# Fitting a nanobody to a bacterial acyl-CoA binding protein

This site on a bacterial acyl-CoA binding protein posed a problem of mixed chemistry. Leucines, an isoleucine and prolines lay among arginines, aspartates and a lysine, spread over helices and loops. A binder had to cover the greasy groups without stripping water from charges that it could not pair.

Target sequence: MSDSIENNQMELGQIQQDFEQACAKARQLPDVDPSDLLDLYALYKQAVVGDASGPRPGILDLRKQAKFDAWAAIKGMPVTEAMQSYTRRINELIEELYE

Starting nanobody: QVQLQESGGGLVQAGGSLRLSCAASGRTFSLYAMGWFRQAPGKEREFVAAVNWKGGSTYYADSVKGRFTISRDNAKNTVFLQMNSLKPEDTAVYYCAGFVLEVSRGTLNVEVYWGKGTQVTVSS

Backbone model:
Amino acid sequence: MSDSIENNQMELGQIQQDFEQACAKARQLPDVDPSDLLDLYALYKQAVVGDASGPRPGILDLRKQAKFDAWAAIKGMPVTEAMQSYTRRINELIEELYE
Amino acid sequence: QVQLQESGGGLVQAGGSLRLSCAASGRTFSLYAMGWFRQAPGKEREFVAAVNWKGGSTYYADSVKGRFTISRDNAKNTVFLQMNSLKPEDTAVYYCAGFVLEVSRGTLNVEVYWGKGTQVTVSS
């Protein structure tokens, strides 16, 4: 029981630490495709803020609409999953630079 | 670079129908939405209808709701505007618009590409 709880706390701490490192690495990436930027934005917002809420921006504010849509599409994703997915995607993008 | 080609314009009697088409070519993988604007002589270009490429949400100006229908064929990167119950005030050049997302200096931007336009004339 206590080993299971302690292991979960250590795993959560590592997940958050990896996420923070991935955020720092993201600042050094060259411009990515718009779809990758939107996916990373959504995962970041889900990790930091949680579920998207409020009215969907209209077509006349398409930049905000695209960002909201990407974030809203992952509504319900757990914070730890959002952090892990963000970290994994950043690392994949970095690996693609060195292939 | 997205190129847009409209077709389907023409002269029609009031109460009639026309169907406009717009095909997109080039770097179409970045299209986020496509739509139609119109411009009557001496007036500013105004929004008519649009459709999101993913999800298929549609948008209409109040003046055309219930009369016009926008639809799409994603496989051919083509959007259609079915115009029913046409009125003389619908007379205008109709422009296809393609909305493309791009990233520059870490920022998401929207680029709008315009077709050359197709004339629609509704006679009374």

All the structures and binding effects here came from computation, and none was measured. Residues are numbered sequentially along each chain, without an antibody numbering scheme.

In the starting model, the nanobody's third binding loop, CDR3, lay across target residues D31 to L38 and L62 to K67. CDR2 met target R56, I59 and Q65, and CDR1 reached target L62, A66 and D69. In each round, a script mutated the parent sequence, meaning the best nanobody so far.

## Round 1: A50->I, L108->Q, V110->A

In CDR3, L108 sat among target L37, L38, R63 and K67, while V110 rested on target L62 and R63. A50 in CDR2 only grazed target I59.

Computed binding went down sharply, and the parent sequence stayed. The variant could not be placed reliably on the target. A polar glutamine and a short alanine probably weakened the hydrophobic contact, though crowding by the isoleucine was also possible.

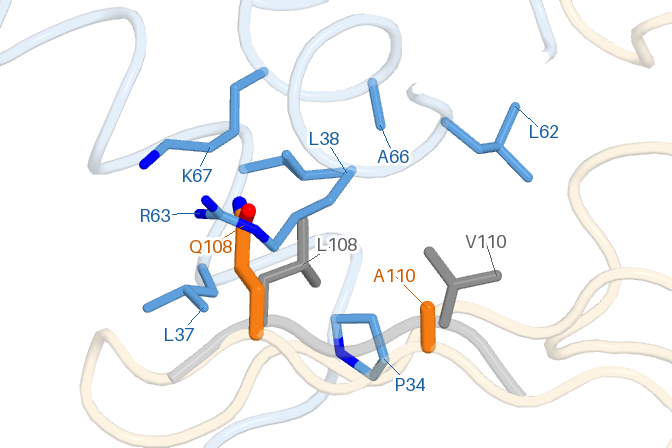
L108->Q and V110->A laid onto the parent's pose near target L37, L38, L62 and R63, with old side chains gray, new ones orange and target residues blue. In every panel, a dashed line is a polar contact in that particular model; the text goes by what most predictions agree on, which may be fewer bonds.

## Round 2: F29->E, A33->L, R105->L

In CDR1, F29 had no lasting target contact and A33 brushed target I59. R105 in CDR3 made a backbone hydrogen bond to target D31.

The result was a large predicted loss, with no trustworthy model of the complex. The old contacts explained little, but a phenylalanine at this point in CDR1 often supports the loop from within, so glutamate may have disturbed its shape.

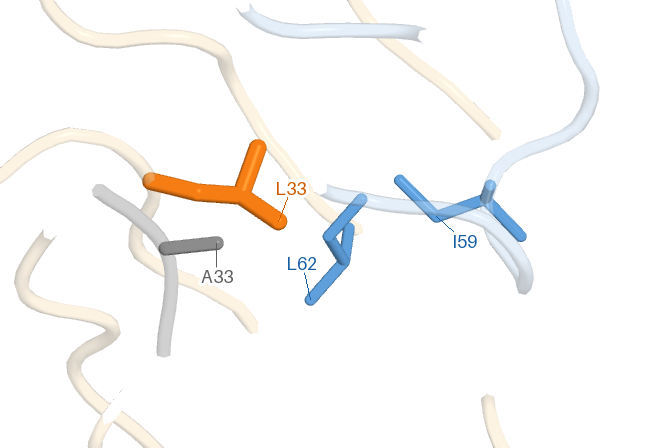
A33->L beside target I59 and L62.

## Round 3: A33->F, E102->P, V103->Y

The nanobody's V103 nestled against target D31, P34 and L37. Its A33 and E102 had only glancing contacts, with target I59 and P34 respectively.

Predicted affinity was much lower, and the binding geometry was uncertain. The aromatic rings may have needed more room than was available, or proline may have restricted the CDR3 backbone.

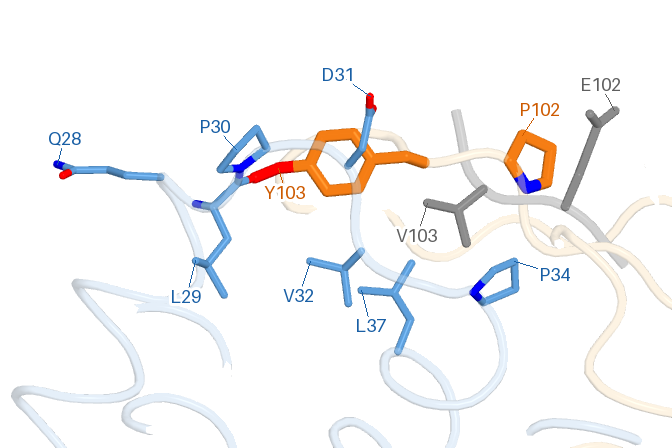
V103->Y and E102->P near target D31, P34 and L37.

## Round 4: L101->T, G106->N

Within CDR3, L101 spanned target P34 and A66, and G106 hydrogen-bonded through its backbone to target D31.

The modelled interaction got far weaker. No dependable complex emerged, but the shorter, more polar threonine plausibly failed to cover what leucine had. The asparagine's effect could not be separated out.

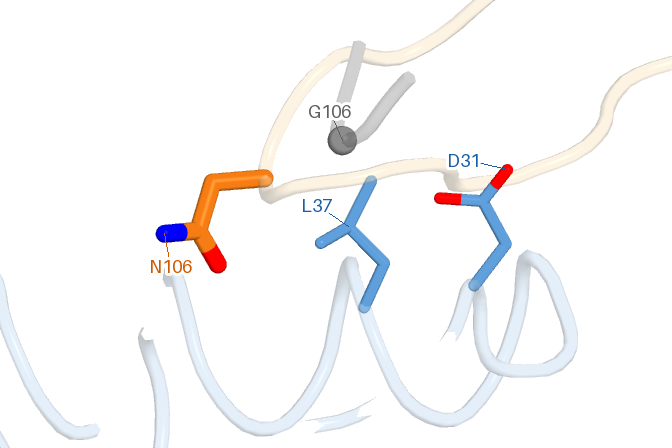
G106->N overlaid on the parent's pose, with target D31 and L37.

## Round 5: V103->W, R105->G

Tryptophan replaced the valine lying against target D31, P34 and L37. Glycine replaced the arginine whose backbone bonded to target D31.

Predicted binding was reduced, and the nanobody's position was unresolved. Tryptophan was perhaps too bulky, while glycine could have made the loop more flexible and costlier to order.

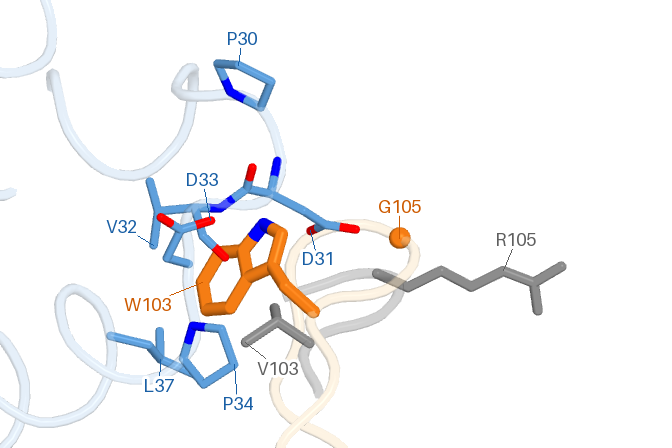
V103->W and R105->G laid onto the parent's pose near target D31, P34 and L37.

## Round 6: Y59->H, L108->K

The nanobody's Y59, in CDR2, leaned on target I59 and hydrogen-bonded to target R56 and Q65. Its L108 touched target L37, L38, R63 and K67.

This pair brought a large predicted loss and no convincing bound arrangement. Lysine would have put a positive charge among the target's leucines and beside its basic residues, a likely penalty whatever histidine did.

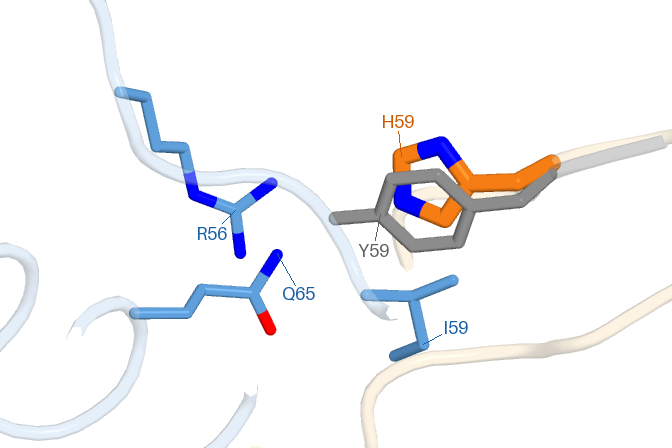
Y59->H superimposed on the parent's pose beside target R56, I59 and Q65.

## Round 7: Y59->F, L108->I

The nanobody's Y59 gave up the hydroxyl that bonded to target R56 and Q65. Its L108, lying against target L37, L38, R63 and K67, became a differently branched isomer.

Predicted binding was essentially unchanged, and the parent sequence was kept. F59 still covered target I59, without the hydrogen bonds. I108 held target L37, L38 and R63 and traded K67 for P34, which the nanobody's L101 no longer touched. Apparently the hydroxyl was dispensable here, and a similar hydrophobic side chain could serve at 108.

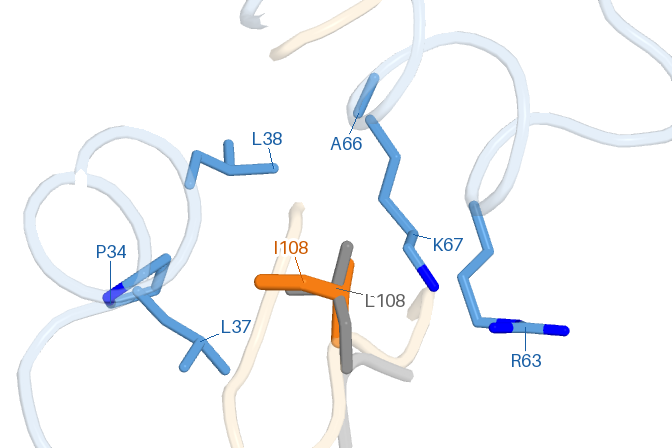
L108->I among target P34, L37, L38, R63 and K67.

## Round 8: V103->E, R105->Y

These CDR3 mutations altered the valine contacting target D31, P34 and L37, and the arginine with a backbone bond to target D31.

Computed binding went down. Without a reliable structure the cause stayed uncertain, but glutamate would have brought extra length and a negative charge close to the target's aspartate.

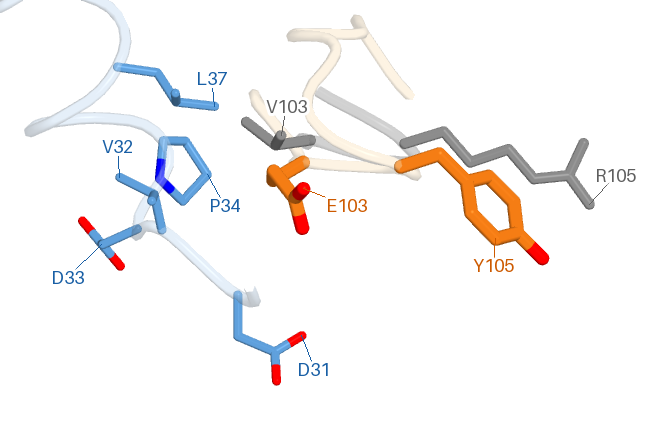
V103->E and R105->Y near target D31, D33, P34 and L37.

## Round 9: G55->D, G106->L

Two glycines received side chains. G55 in CDR2 had no persistent target contact, and G106 in CDR3 offered only its backbone bond to target D31.

Predicted affinity was higher, and this variant became the parent sequence. D55 formed a salt bridge with target R56, although it also approached the like charge of target D69. L106 kept the backbone bond and leaned on target R27. Elsewhere, the nanobody's F47 and A50 settled against target L60 and I59 respectively. Either mutation could have helped, since each added a contact where glycine had no side chain to offer.

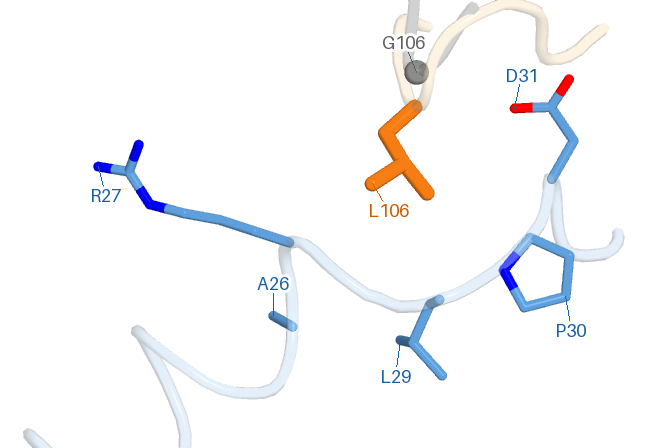
G106->L beside target R27, L29 and D31.

## Round 10: D55->N, V103->L

The nanobody's D55, paired with target R56 and close to target D69, became neutral. Its V103, against target D31, P34 and L37, grew by one carbon.

The modelled interaction got much weaker, leaving no well-defined complex. Losing the salt bridge and overfilling the valine's space were both plausible causes.

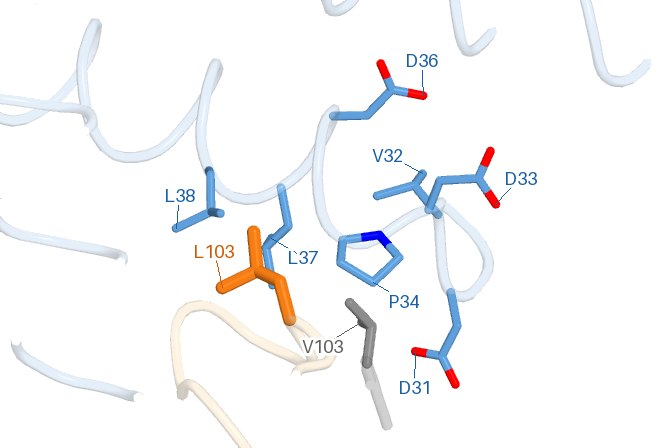
V103->L overlaid on the parent's pose near target D31, P34 and L37.

## Round 11: N52->L, F99->K

N52 in CDR2 hydrogen-bonded to target Q65, and F99 in CDR3 lay against target L62.

Predicted binding was greatly reduced, and the new contacts could not be established. Both mutations looked chemically mismatched: leucine's side chain could not hydrogen-bond, and lysine offered a charge to a nonpolar partner.

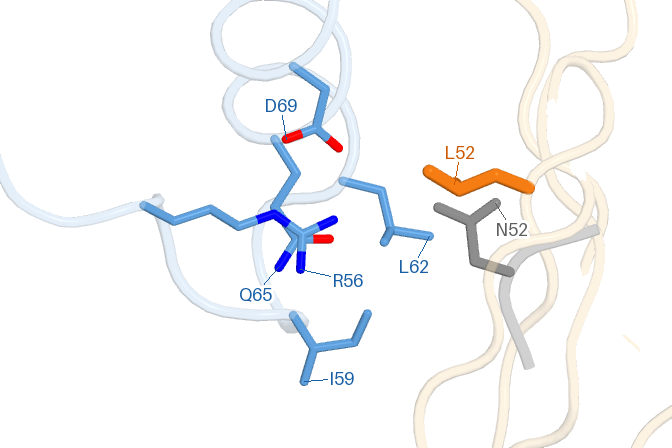
N52->L with target R56, I59, L62 and Q65.

## Round 12: Y59->M, L101->K

In the parent sequence, Y59 touched target I59 and bonded to target R56 and Q65. L101 now rested on target P34 and L62.

A large predicted loss followed, with no credible placement on the target. Because round 7 had tolerated losing the tyrosine's hydrogen bonds, lysine between nonpolar residues was the stronger suspect, though methionine could not be cleared.

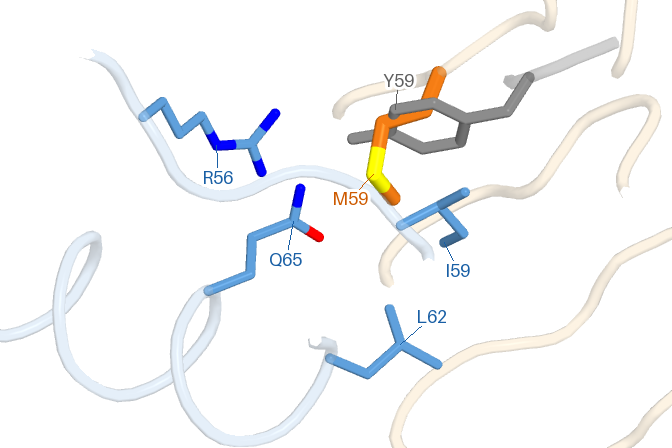
Y59->M near target R56, I59 and Q65.

## Round 13: Y32->E, V103->T, R105->N

Y32 in CDR1 covered target L62 and A66. In CDR3, V103 met target D31, P34 and L37, and R105 made its backbone bond to target D31.

Computed binding went up, and all three mutations were carried forward. T103 stayed against target P34 and L37 and added a hydrogen bond to the backbone of target V32. N105 preserved the backbone bond, E32 only skimmed target L62, and the nanobody's A33 gained contact with target I59. Threonine offered an attractive explanation, having valine's shape with a hydroxyl in place of a methyl, but it was never tested alone.

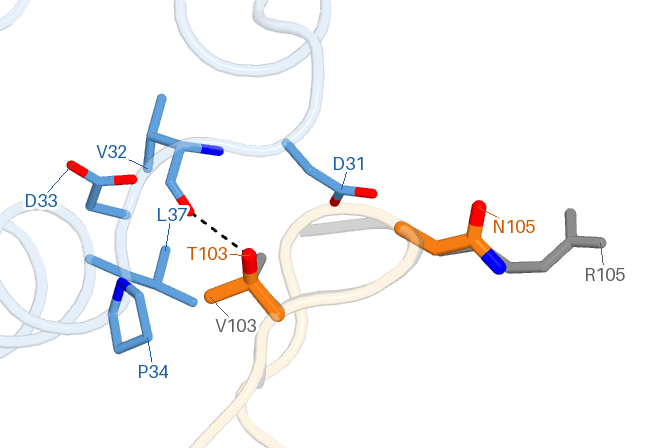
V103->T and R105->N beside target D31, V32, P34 and L37.

## Round 14: L106->S, L108->Q

The nanobody's L106 now lay on target L29 while keeping its backbone bond to target D31. Its L108 contacted target P34, L37, L38, R63 and K67.

Predicted affinity was far lower, and no bound orientation could be trusted. Making both leucines polar probably removed much of the hydrophobic burial that held CDR3 in place.

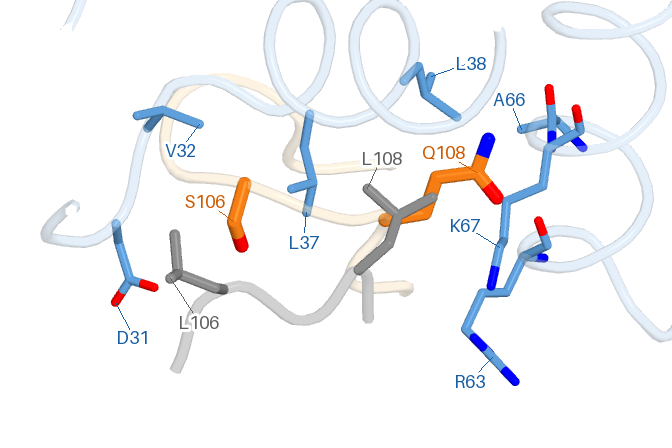
L108->Q and L106->S laid onto the parent's pose near target D31, L37, L38 and R63.

## Round 15: S104->H, L108->D

In CDR3, S104 scarcely reached target D31, whereas L108 was surrounded by target P34, L37, L38, R63 and K67.

Computed binding dropped steeply, with no reliable complex to inspect. Despite the positive residues nearby, aspartate probably suited this spot poorly, since it would have had to shed water against the target's proline and leucines.

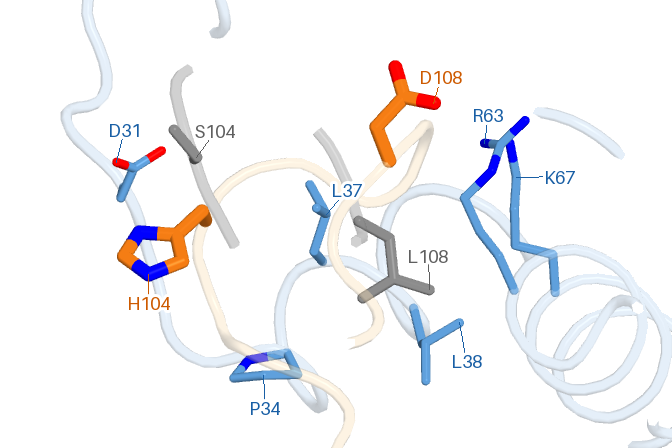
L108->D and S104->H superimposed on the parent's pose with target D31, L37, L38, R63 and K67.

## Round 16: Y59->Q, S104->H

The nanobody's Y59 rested on target I59 and hydrogen-bonded to target Q65. Its S104 was in marginal contact with target D31.

Predicted binding was improved, making this the new parent sequence. Q59 hydrogen-bonded to the backbone of target I59 and lay against target L60, while H104 still only grazed target D31. The nanobody's A33 shifted from target I59 to L62, and its L108 lost target K67.

The new contacts pointed to glutamine as the likelier contributor. Histidine's presence here also suggested that L108->D had driven the loss in round 15.

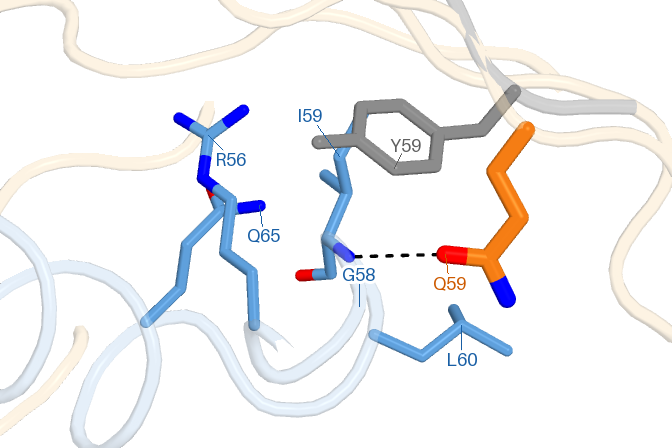
Y59->Q beside target R56, I59, L60 and Q65.

## Round 17: D55->N, Q59->Y, L106->R

In CDR2, D55 paired with target R56, and Q59 engaged target L60 and the backbone of target I59. In CDR3, L106 touched target L29 and bonded to target D31.

The modelled interaction got much weaker, so the parent sequence stood. N55 only brushed target R56 and D69. Y59 recovered its starting contacts with target R56, I59 and Q65. R106 kept the bond to target D31 and lay along target R27, hydrogen-bonding to its backbone.

Elsewhere, the nanobody's S57 lost its hydrogen bond to target R56, and its N52 and L101 lost contact with target I59 and P34 respectively. The new bonds apparently could not offset these losses and the missing salt bridge.

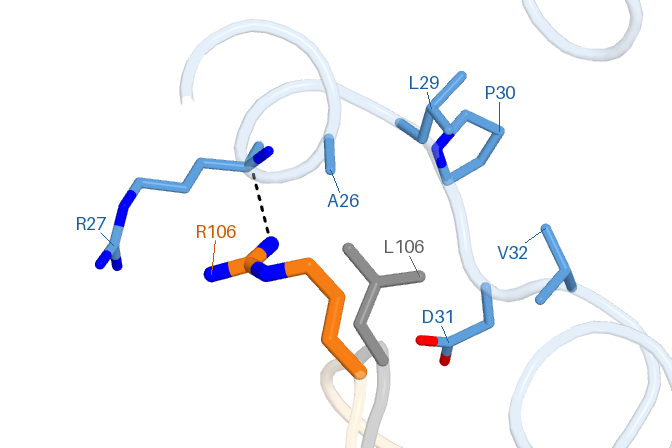
L106->R near target R27, L29 and D31.

## Round 18: D55->V, E102->P

The nanobody's D55 supplied the salt bridge to target R56, while its E102 lightly touched target P34.

The outcome was a large predicted loss, without a dependable binding geometry. Valine could not pair with arginine, and proline may have distorted CDR3. Either could have been responsible, as E102->P had also featured in the loss in round 3.

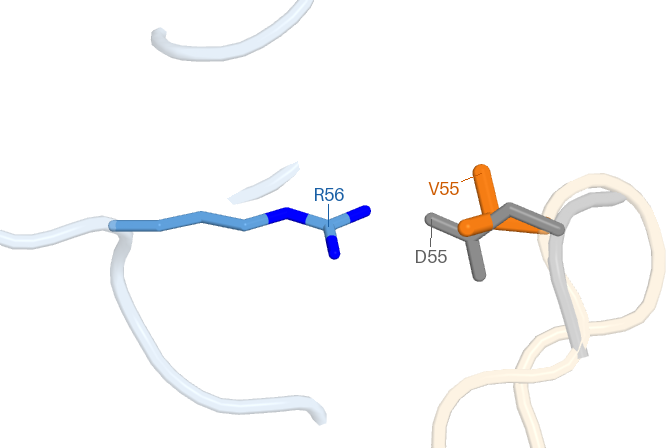
D55->V overlaid on the parent's pose beside target R56.

## The final design

The best design came from round 16. It carried Y32->E, G55->D, Y59->Q, V103->T, S104->H, R105->N and G106->L. Its predicted affinity was much higher than that of the starting nanobody, although the interface was modelled with only moderate confidence.

Final sequence: QVQLQESGGGLVQAGGSLRLSCAASGRTFSLEAMGWFRQAPGKEREFVAAVNWKDGSTQYADSVKGRFTISRDNAKNTVFLQMNSLKPEDTAVYYCAGFVLETHNLTLNVEVYWGKGTQVTVSS

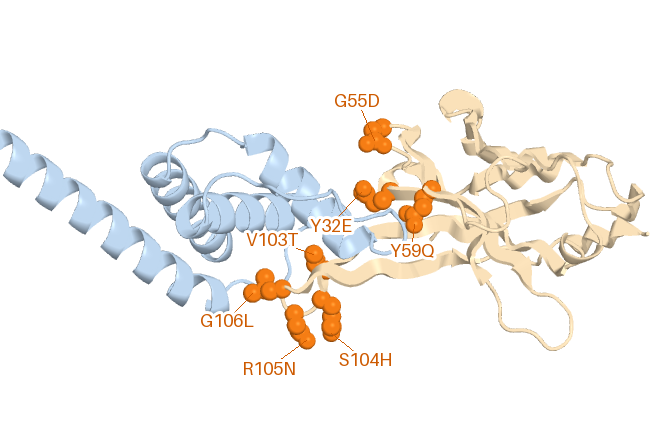
The whole final complex, with the target pale blue, the nanobody pale orange and side chains that differ from the start as orange spheres.

## What this target wants from a binder

The predictions favored a hydrophobic face on CDR3. Leucine or isoleucine at 108 fitted against target P34, L37, L38 and R63. The nanobody's F99, L101 and V110 gathered around target L62, and its L106 reached target L29. At 103, the preference was for a small, beta-branched residue, with threonine also bonding to the backbone of target V32. The nanobody's backbone at 105 and 106 held target D31.

In CDR2, the models favored well-placed polar groups: D55 and S57 for target R56, N52 for target Q65, and Q59 for the backbone of target I59. Beside them, the nanobody's A50 and framework F47 covered target I59 and L60.

Because mutations always came in groups, the preferences at single positions remained inferences. Taken together, the predictions argued against polar or charged replacements at nanobody positions 99, 101, 106 and 108, anything larger than valine at 103, proline at 102, and giving up the negative charge at 55.